# Nanobody substitutions against a CYTH domain-containing protein

A leucine on a β-strand of the target, a CYTH domain-containing protein from Bacteroidota, touched both CDR1 and CDR2 of the starting nanobody. All structures and effects described here came from computation, and none was checked by experiment.

Target sequence: MPKEIERKFLVDKTLWQQLEKPQGTYLRQGYLSTDPARTVRVRIAGERAYLTIKGKTTGISRSEWEYPIPLADARALLDELIPASIEKRRYVIEFEGRHWEVDAFEGANQGLLVAELELQSEEEAFALPPGWTGRYQRMPAM

Starting nanobody: QVQLQESGGGLVQAGGSLRLSCAASGNIDDIKFMGWYRQAPGKEREFVAAIDTEGDTAYADSVKGRFTISRDNAKNTVYLQMNSLKPEDTAVYYCASDFLLYWGQGTQVTVSS

Modelled complex:
Amino acid sequence: MPKEIERKFLVDKTLWQQLEKPQGTYLRQGYLSTDPARTVRVRIAGERAYLTIKGKTTGISRSEWEYPIPLADARALLDELIPASIEKRRYVIEFEGRHWEVDAFEGANQGLLVAELELQSEEEAFALPPGWTGRYQRMPAM
Amino acid sequence: QVQLQESGGGLVQAGGSLRLSCAASGNIDDIKFMGWYRQAPGKEREFVAAIDTEGDTAYADSVKGRFTISRDNAKNTVYLQMNSLKPEDTAVYYCASDFLLYWGQGTQVTVSS
Repeated sequence: MPKEIERKFLVDKTLWQQLEKPQGTYLRQGYLSTDPARTVRVRIAGERAYLTIKGKTTGISRSEWEYPIPLADARALLDELIPASIEKRRYVIEFEGRHWEVDAFEGANQGLLVAELELQSEEEAFALPPGWTGRYQRMPAM
Repeated sequence: QVQLQESGGGLVQAGGSLRLSCAASGNIDDIKFMGWYRQAPGKEREFVAAIDTEGDTAYADSVKGRFTISRDNAKNTVYLQMNSLKPEDTAVYYCASDFLLYWGQGTQVTVSS
């Protein structure tokens, strides 16, 4: 079972607006189950769609099963069974050899920016890109 | 099972202050973000403020400089200090975690002129 080791940070909106950015990918998602022990997420990412099941986090690990599903089914699930979906645009930014995912939220969450980084191991150190949080720091290995 | 309980709403004069609290309980170990949203009568719910586990914050433009979000990790509680309140801030304020994945029942804030 693969480990998911991920760090997330709020990003300063003013500094983000000043940066040159690649083209982002539209994401729309929602949850059929929000139980932390067994979340079930439907996500549209551009022209692809996924069903993702995650178990409870134990330590820093979380079981994950992800399946491609037909885009039309994902739209139907989100429209018919999920009363409020989350919309965001995801940008991939390279910094120090790493691919950061920055989500610019839309709709009810408009105004939020979140950076995410997936790590290969708990011991992996990394630096935040300068100016993204108003802080510069090297994140500790775990 | 995540439970969020808001408190601190009420009636206040324009220019006044209120402090909202949101206590989180249940299976909260995986929560990365907590925040506040509000919904005025006849309007859609809108983002107000958020804080992450590192202490970084984000604010809607309409409240920046007037509202301050903070957290007490020992109590699993997030606060919204609302200063210089305006009648336009009148709304039901909802505590939410992880971008509306979990949210509370709301607390009414009414700002009189």

Residues were numbered sequentially along each chain, without an antibody numbering scheme. The leucine was target Leu10, flanked by a patch comprising Phe105, Leu112 and Val114 and by the charged Lys8. All substitutions were in the binder. Each mutant was built on and compared with the incumbent, the best design up to that point.

Mutant 1. Asn27→Arg + Phe99→His + Tyr102→Trp. Asn27 (CDR1) had touched target Pro36. In CDR3, Phe99 had covered target Phe105, Leu112 and Val114, and Tyr102 had hydrogen-bonded to the target's Thr34 backbone. Predicted recognition was far poorer than in the incumbent. His99 lost target Leu112, Arg27 approached the like-charged target Lys56, and Trp102 kept the hydrogen bond. Added polarity on a hydrophobic patch was one possible cause.

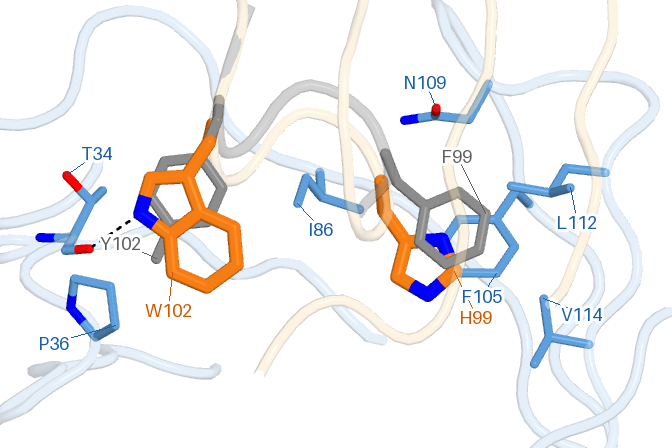
Phe99→His and Tyr102→Trp near target Thr34, Pro36, Phe105 and Val114, with old side chains gray, new ones orange and target residues blue. These views use one predicted model apiece and draw its polar contacts as dashes; the discussion ignores those that don't recur across predictions.

Mutant 2. Asp56→Gln + Ala58→Tyr + Phe99→Ser. In CDR2, Asp56 had formed a salt bridge with target Arg135, and Ala58 had grazed target Leu10 and Leu112. Phe99 had lain on the hydrophobic patch. The binder was predicted to underperform the incumbent by a wide margin. No reliable binding mode emerged, so crowding by Tyr58 and lost hydrophobic contact at Ser99 remained conjectures.

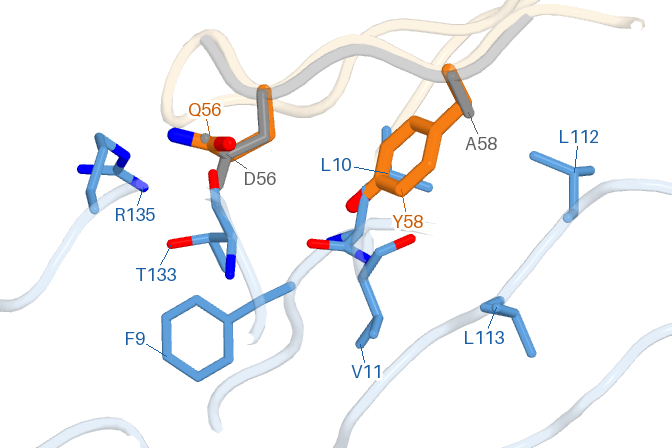
Ala58→Tyr and Asp56→Gln, overlaid on the earlier pose, near target Leu10, Leu112 and Arg135.

Mutant 3. Asp30→Gly + Phe33→Tyr + Tyr102→Asn. In CDR1, Asp30 had hydrogen-bonded to target Thr57, and Phe33 had rested on target Lys8, Leu10 and Val114. Tyr102 had held target Thr34. The computed verdict was a probable large loss in affinity. Gly30 and Asn102 made no lasting contact, and Tyr33 kept only target Val114. Weakening several attachment points at once may have been too costly.

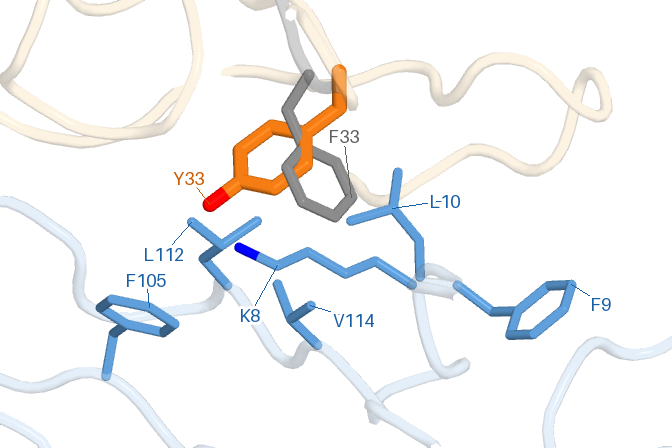
Phe33→Tyr near target Lys8, Leu10 and Val114.

Mutant 4. Tyr102→Met. The tyrosine had lain against target Thr34 and hydrogen-bonded to its backbone. In this variant, modelled recognition was poorer than in the incumbent. Methionine, which cannot donate a side-chain hydrogen bond, only brushed target Pro36, and binder Asn27 lost that proline. The starting design apparently drew some support from this target loop.

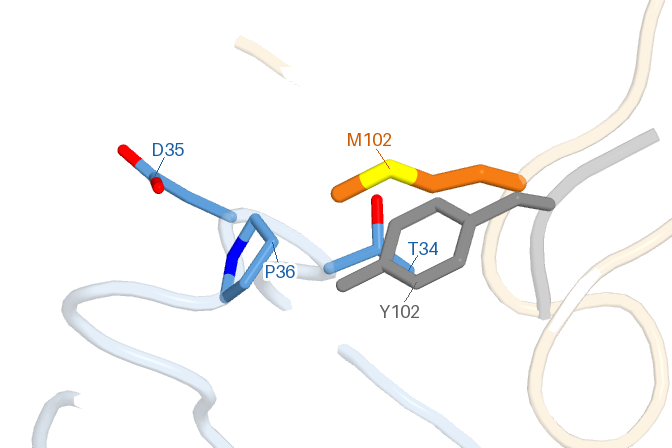
Tyr102→Met near target Thr34, Asp35 and Pro36.

Mutant 5. Asp30→Leu + Phe33→Ile + Leu100→Trp. Asp30 had bonded to target Thr57, Phe33 had contacted target Lys8, Leu10 and Val114, and Leu100 (CDR3) had skimmed target Ala108 and Asn109. The binder was expected to underperform the incumbent. Ile33 preserved its predecessor's contacts, and Trp100 reached target Ile86, Phe105, Asn109 and Leu112. However, Leu30 disengaged and contacts with target Thr34 and Pro36 were lost, which may have outweighed the tryptophan's gains.

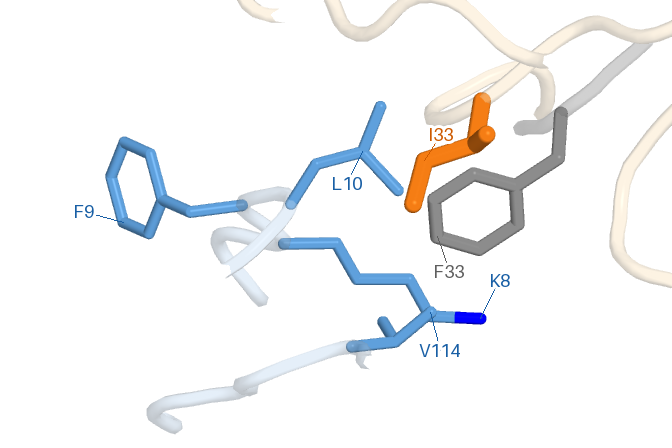
Phe33→Ile near target Lys8, Leu10 and Val114.

Mutant 6. Asp30→Ile + Phe33→Tyr + Phe99→Leu. Asp30 had bonded to target Thr57, while the two phenylalanines had shared target Val114. The prediction pointed to a large drop in affinity. Ile30 touched target Pro36 and Thr57 without a hydrogen bond, Tyr33 lost target Lys8 and Leu10, and Leu99 lost target Val114. Thinner coverage of the hydrophobic surface was plausibly involved, though no substitution was isolated.

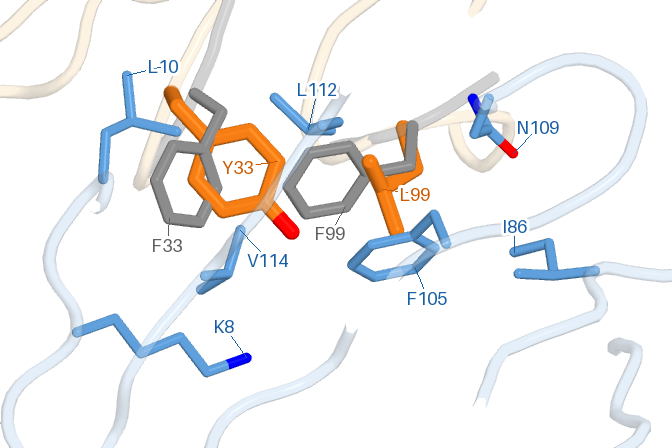
Phe99→Leu and Phe33→Tyr near target Leu10, Phe105, Leu112 and Val114.

Mutant 7. Lys32→Gln + Phe33→Ile + Asp56→Asn. Lys32 (CDR1) had lacked a stable partner, Phe33 had touched target Lys8, Leu10 and Val114, and Asp56 had paired with target Arg135. Predicted recognition improved, and this mutant became the incumbent. Gln32 hydrogen-bonded to the backbone of target Glu6 and Lys8, Ile33 retained the phenylalanine's contacts, and Asn56 stayed on target Thr133 without the salt bridge. Binder Asp30 swapped its hydrogen bond for a salt bridge to target Arg62. A neutral amide may have suited the strand beside target Arg7 and Lys8 better than lysine, but the three substitutions shared the credit.

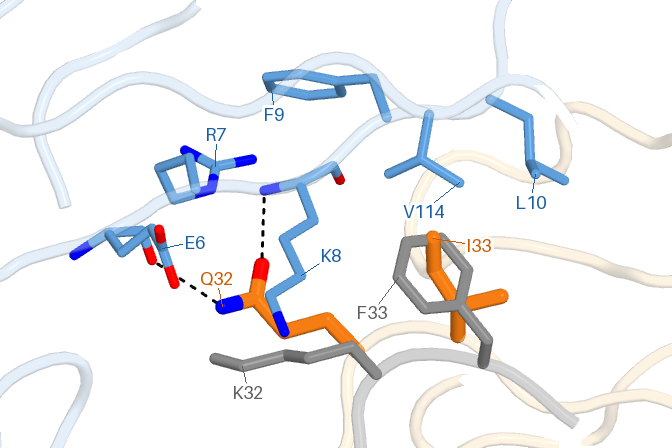
Phe33→Ile and Lys32→Gln near target Glu6, Arg7, Lys8 and Leu10.

Mutant 8. Tyr102→Trp. In the new incumbent, the tyrosine had bonded to target Thr34 and touched target Pro36. The binder was predicted to perform like the incumbent. Trp102 found no lasting partner, while binder Asp30 regained its hydrogen bond to target Thr57. Position 102 seemed to matter less in this background.

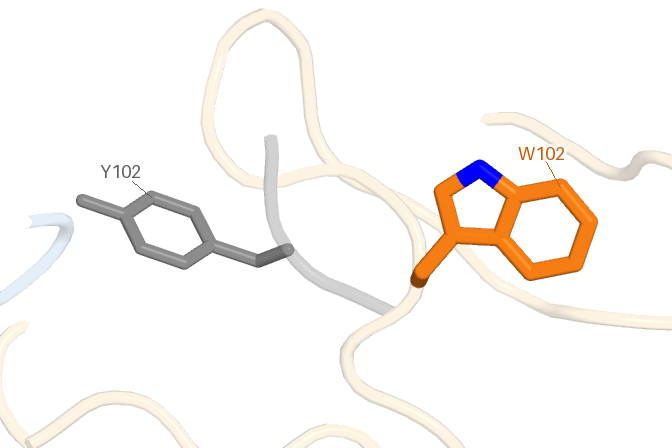
Tyr102→Trp, with the old binder overlaid on the new pose and no target residue close enough to draw.

Mutant 9. Phe99→Val. The ring had covered target Phe105, Leu112 and Val114. The computed result was a probable gain in affinity, and valine was carried forward. Val99 kept target Phe105 and Val114. Binder Asp30, Glu46 and Asp52 gained contacts with target Thr57, Ala108 and Phe9 respectively, while binder Tyr37 left target Asn109 and Tyr102 lost its hydrogen bond. A compact, branched hydrophobic residue may have let the nanobody settle more comfortably against the target.

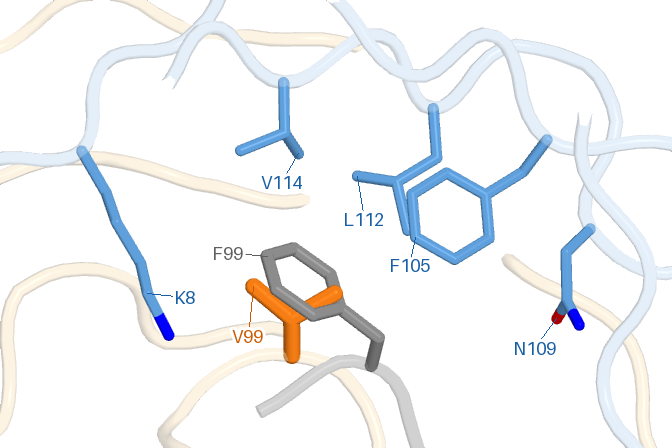
Phe99→Val near target Phe105, Leu112 and Val114.

Mutant 10. Asp29→Thr + Thr53→Ser + Val99→Lys. Asp29 (CDR1) and Thr53 (CDR2) had only grazed target Gly59 and Arg7 respectively, whereas Val99 had sat on target Phe105 and Val114. Modelled recognition was poorer than in the incumbent. Thr29 and Ser53 had no stable partners, and Lys99 left the patch and lay near target Lys8. Trading hydrophobic contact for charge repulsion was the likeliest explanation.

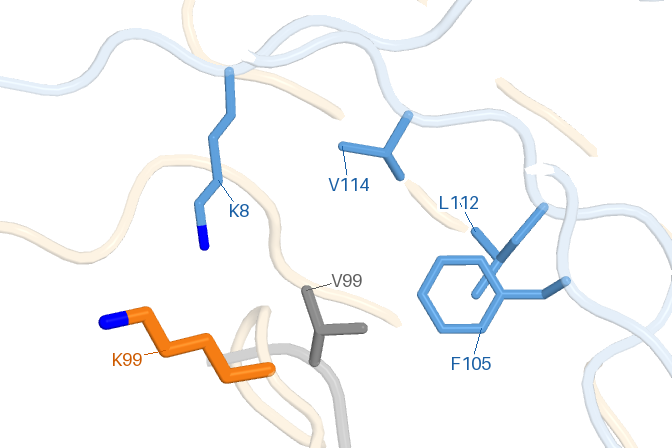
Val99→Lys near target Lys8, Phe105 and Val114.

Mutant 11. Asp29→Glu + Asn56→Leu + Val99→Met. Asp29 had brushed target Gly59, Asn56 had rested on target Thr133, and Val99 on target Phe105 and Val114. The binder was predicted to underperform the incumbent. All three new side chains made only glancing contact, Met99 with target Lys8, Tyr31 and Ile86. Its departure from the patch suggested that shape mattered there as well as hydrophobicity.

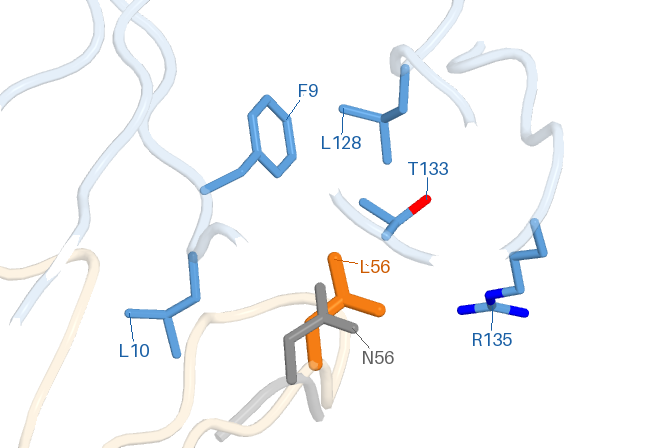
Asn56→Leu near target Leu10, Thr133 and Arg135.

Mutant 12. Tyr102→Asn. By this stage the tyrosine had touched only target Pro36. The prediction indicated no real difference in affinity. Asn102 made no lasting contact, binder Asp30 left target Thr57, and binder Glu54 lost its salt bridge to target Arg7. These contacts appeared dispensable in this background.

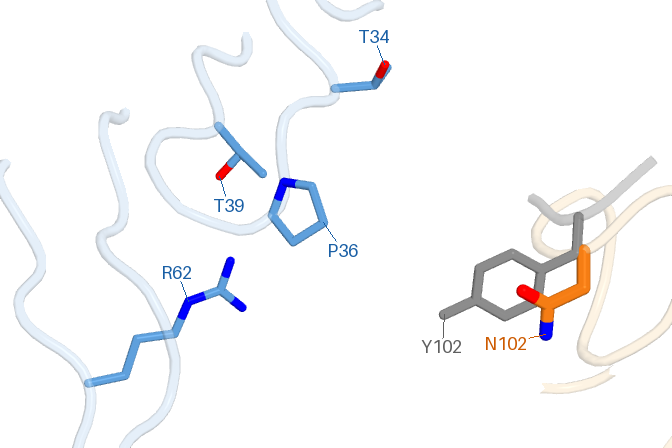
Tyr102→Asn near target Thr34, Pro36 and Arg62.

Mutant 13. Ile33→Tyr. The isoleucine had contacted target Lys8, Leu10 and Val114. Computed recognition about equalled that of the incumbent. Tyr33 kept target Leu10 and Val114. Binder Asn56 gained a hydrogen bond to target Arg135, perhaps offsetting losses at target Lys8 and Thr57. Tyrosine was thus tolerated here, which cautioned against blaming it alone for mutants 3 and 6.

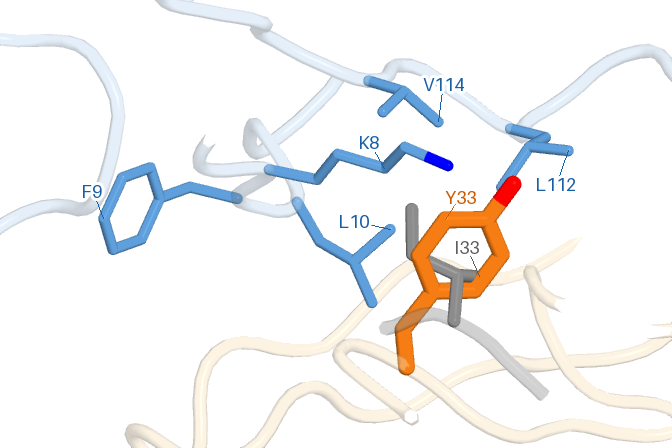
Ile33→Tyr near target Lys8, Leu10 and Val114.

Mutant 14. Asn27→Arg + Ala58→Ser + Tyr59→Phe. Asn27 had skimmed target Lys56, Ala58 had rested on target Leu10, and Tyr59 (CDR2) had grazed target Gly111. The binder was expected to perform much like the incumbent. Arg27 and Ser58 touched the target only lightly, and Phe59 had no stable partner. Two positions were peripheral and the third stayed small, which probably limited the effect.

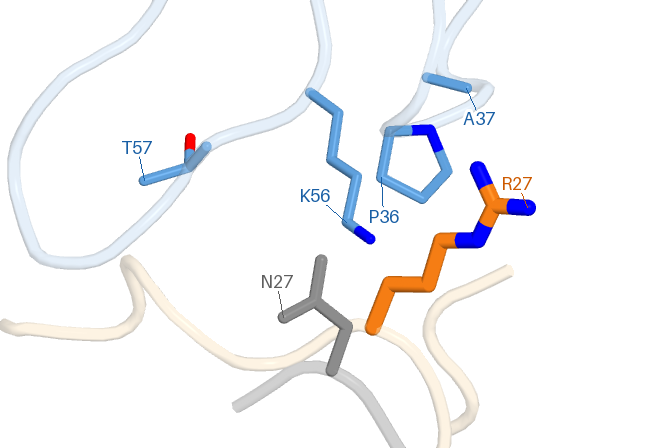
Asn27→Arg near target Pro36, Lys56 and Thr57.

Mutant 15. Glu54→Ala. This CDR2 glutamate had formed salt bridges with target Arg7 and Arg135 and touched target Phe9 and Met139. The modelled affinity was probably unchanged. Ala54 retained target Phe9, and both its backbone and binder Asn56 hydrogen-bonded to target Arg135. The new bonds may have compensated, or the salt bridges may have contributed little, as is common where water competes.

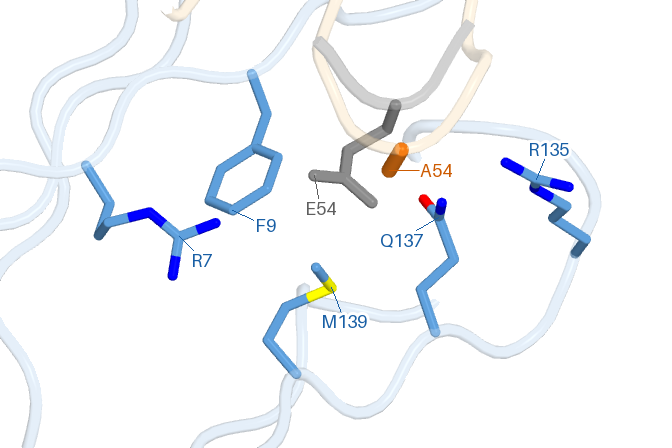
Glu54→Ala near target Arg7, Phe9, Arg135 and Met139.

Mutant 16. Ala50→Arg. The alanine, in CDR2, had lain against target Leu10. Predicted recognition was far poorer than in the incumbent. No dependable pose was obtained. A long, charged side chain presumably could not be accommodated where a methyl group had met the leucine.

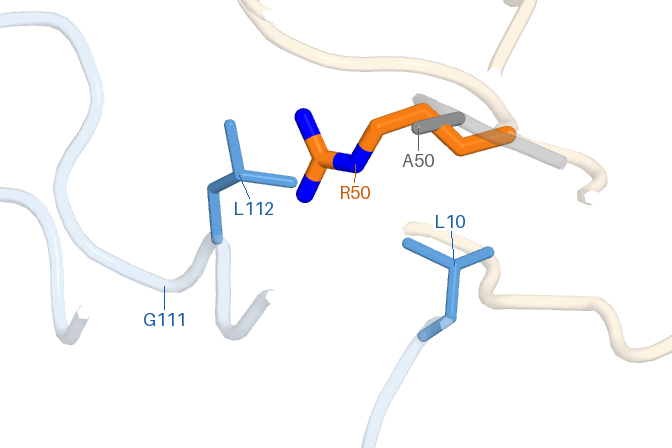
Ala50→Arg near target Leu10, Gly111 and Leu112.

Mutant 17. Asn27→Asp. The asparagine had made slight contact with target Lys56. The binder was predicted to perform on a par with the incumbent. Asp27 formed a salt bridge with that lysine, but a charge pair at the rim of the interface apparently added little.

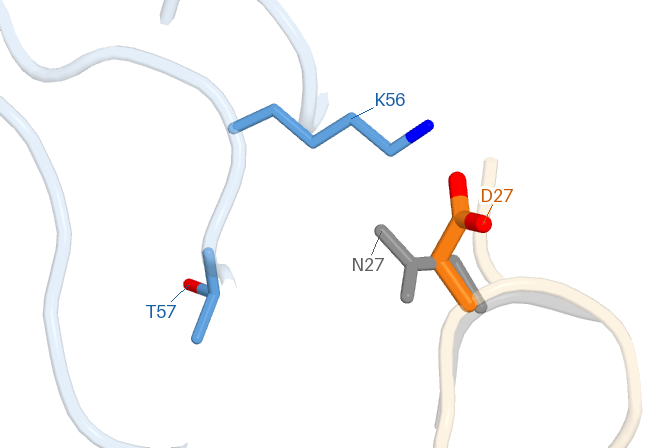
Asn27→Asp near target Lys56 and Thr57.

Mutant 18. Glu54→Asn. The glutamate had bridged target Arg7 and Arg135 and lain against target Phe9 and Met139. The computation suggested no real change in affinity. Asn54 kept both nonpolar contacts and hydrogen-bonded to target Gln137 and, through backbone, to target Arg135. As with alanine, the negative charge seemed replaceable.

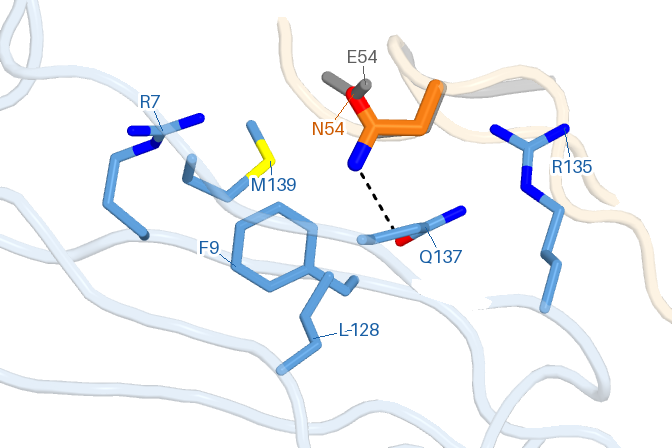
Glu54→Asn near target Arg7, Phe9, Arg135 and Gln137.

The best design overall was mutant 9, carrying Lys32→Gln + Phe33→Ile + Asp56→Asn + Phe99→Val. It was predicted to bind better than the starting nanobody, with a confidently modelled interface.

Final nanobody: QVQLQESGGGLVQAGGSLRLSCAASGNIDDIQIMGWYRQAPGKEREFVAAIDTEGNTAYADSVKGRFTISRDNAKNTVYLQMNSLKPEDTAVYYCASDVLLYWGQGTQVTVSS

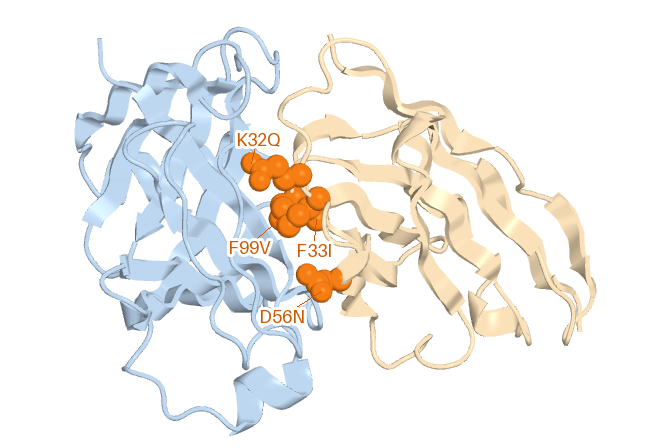
The final complex, with the target pale blue, the binder pale orange and side chains differing from the start as orange spheres.

The predictions favored close hydrophobic coverage of target Leu10, Phe105 and Val114. On the binder, this meant compact valine at 99, isoleucine or an aromatic ring at 33, and small residues at 50 and 58. The best design also had a neutral amide at 32, bonded to the target's Glu6–Lys8 strand, and asparagine at 56, though neither was tested alone. Binder Phe47, Asp52 and Asp61, never varied, held target Ala108, Leu10 and Lys13 through backbone hydrogen bonding and a salt bridge. Binder Leu100 and Leu101 extended the contact to target Ile86 and Tyr31.

The predictions disfavored arginine at binder position 50 and, on the evidence of combined substitutions, polar, charged or long flexible residues at 99. Every mutant replacing binder Asp30 also fared worse, although none isolated it. Binder positions 27 and 54, and 102 in the improved designs, tolerated change, and adding or removing salt bridges at the rim made little predicted difference.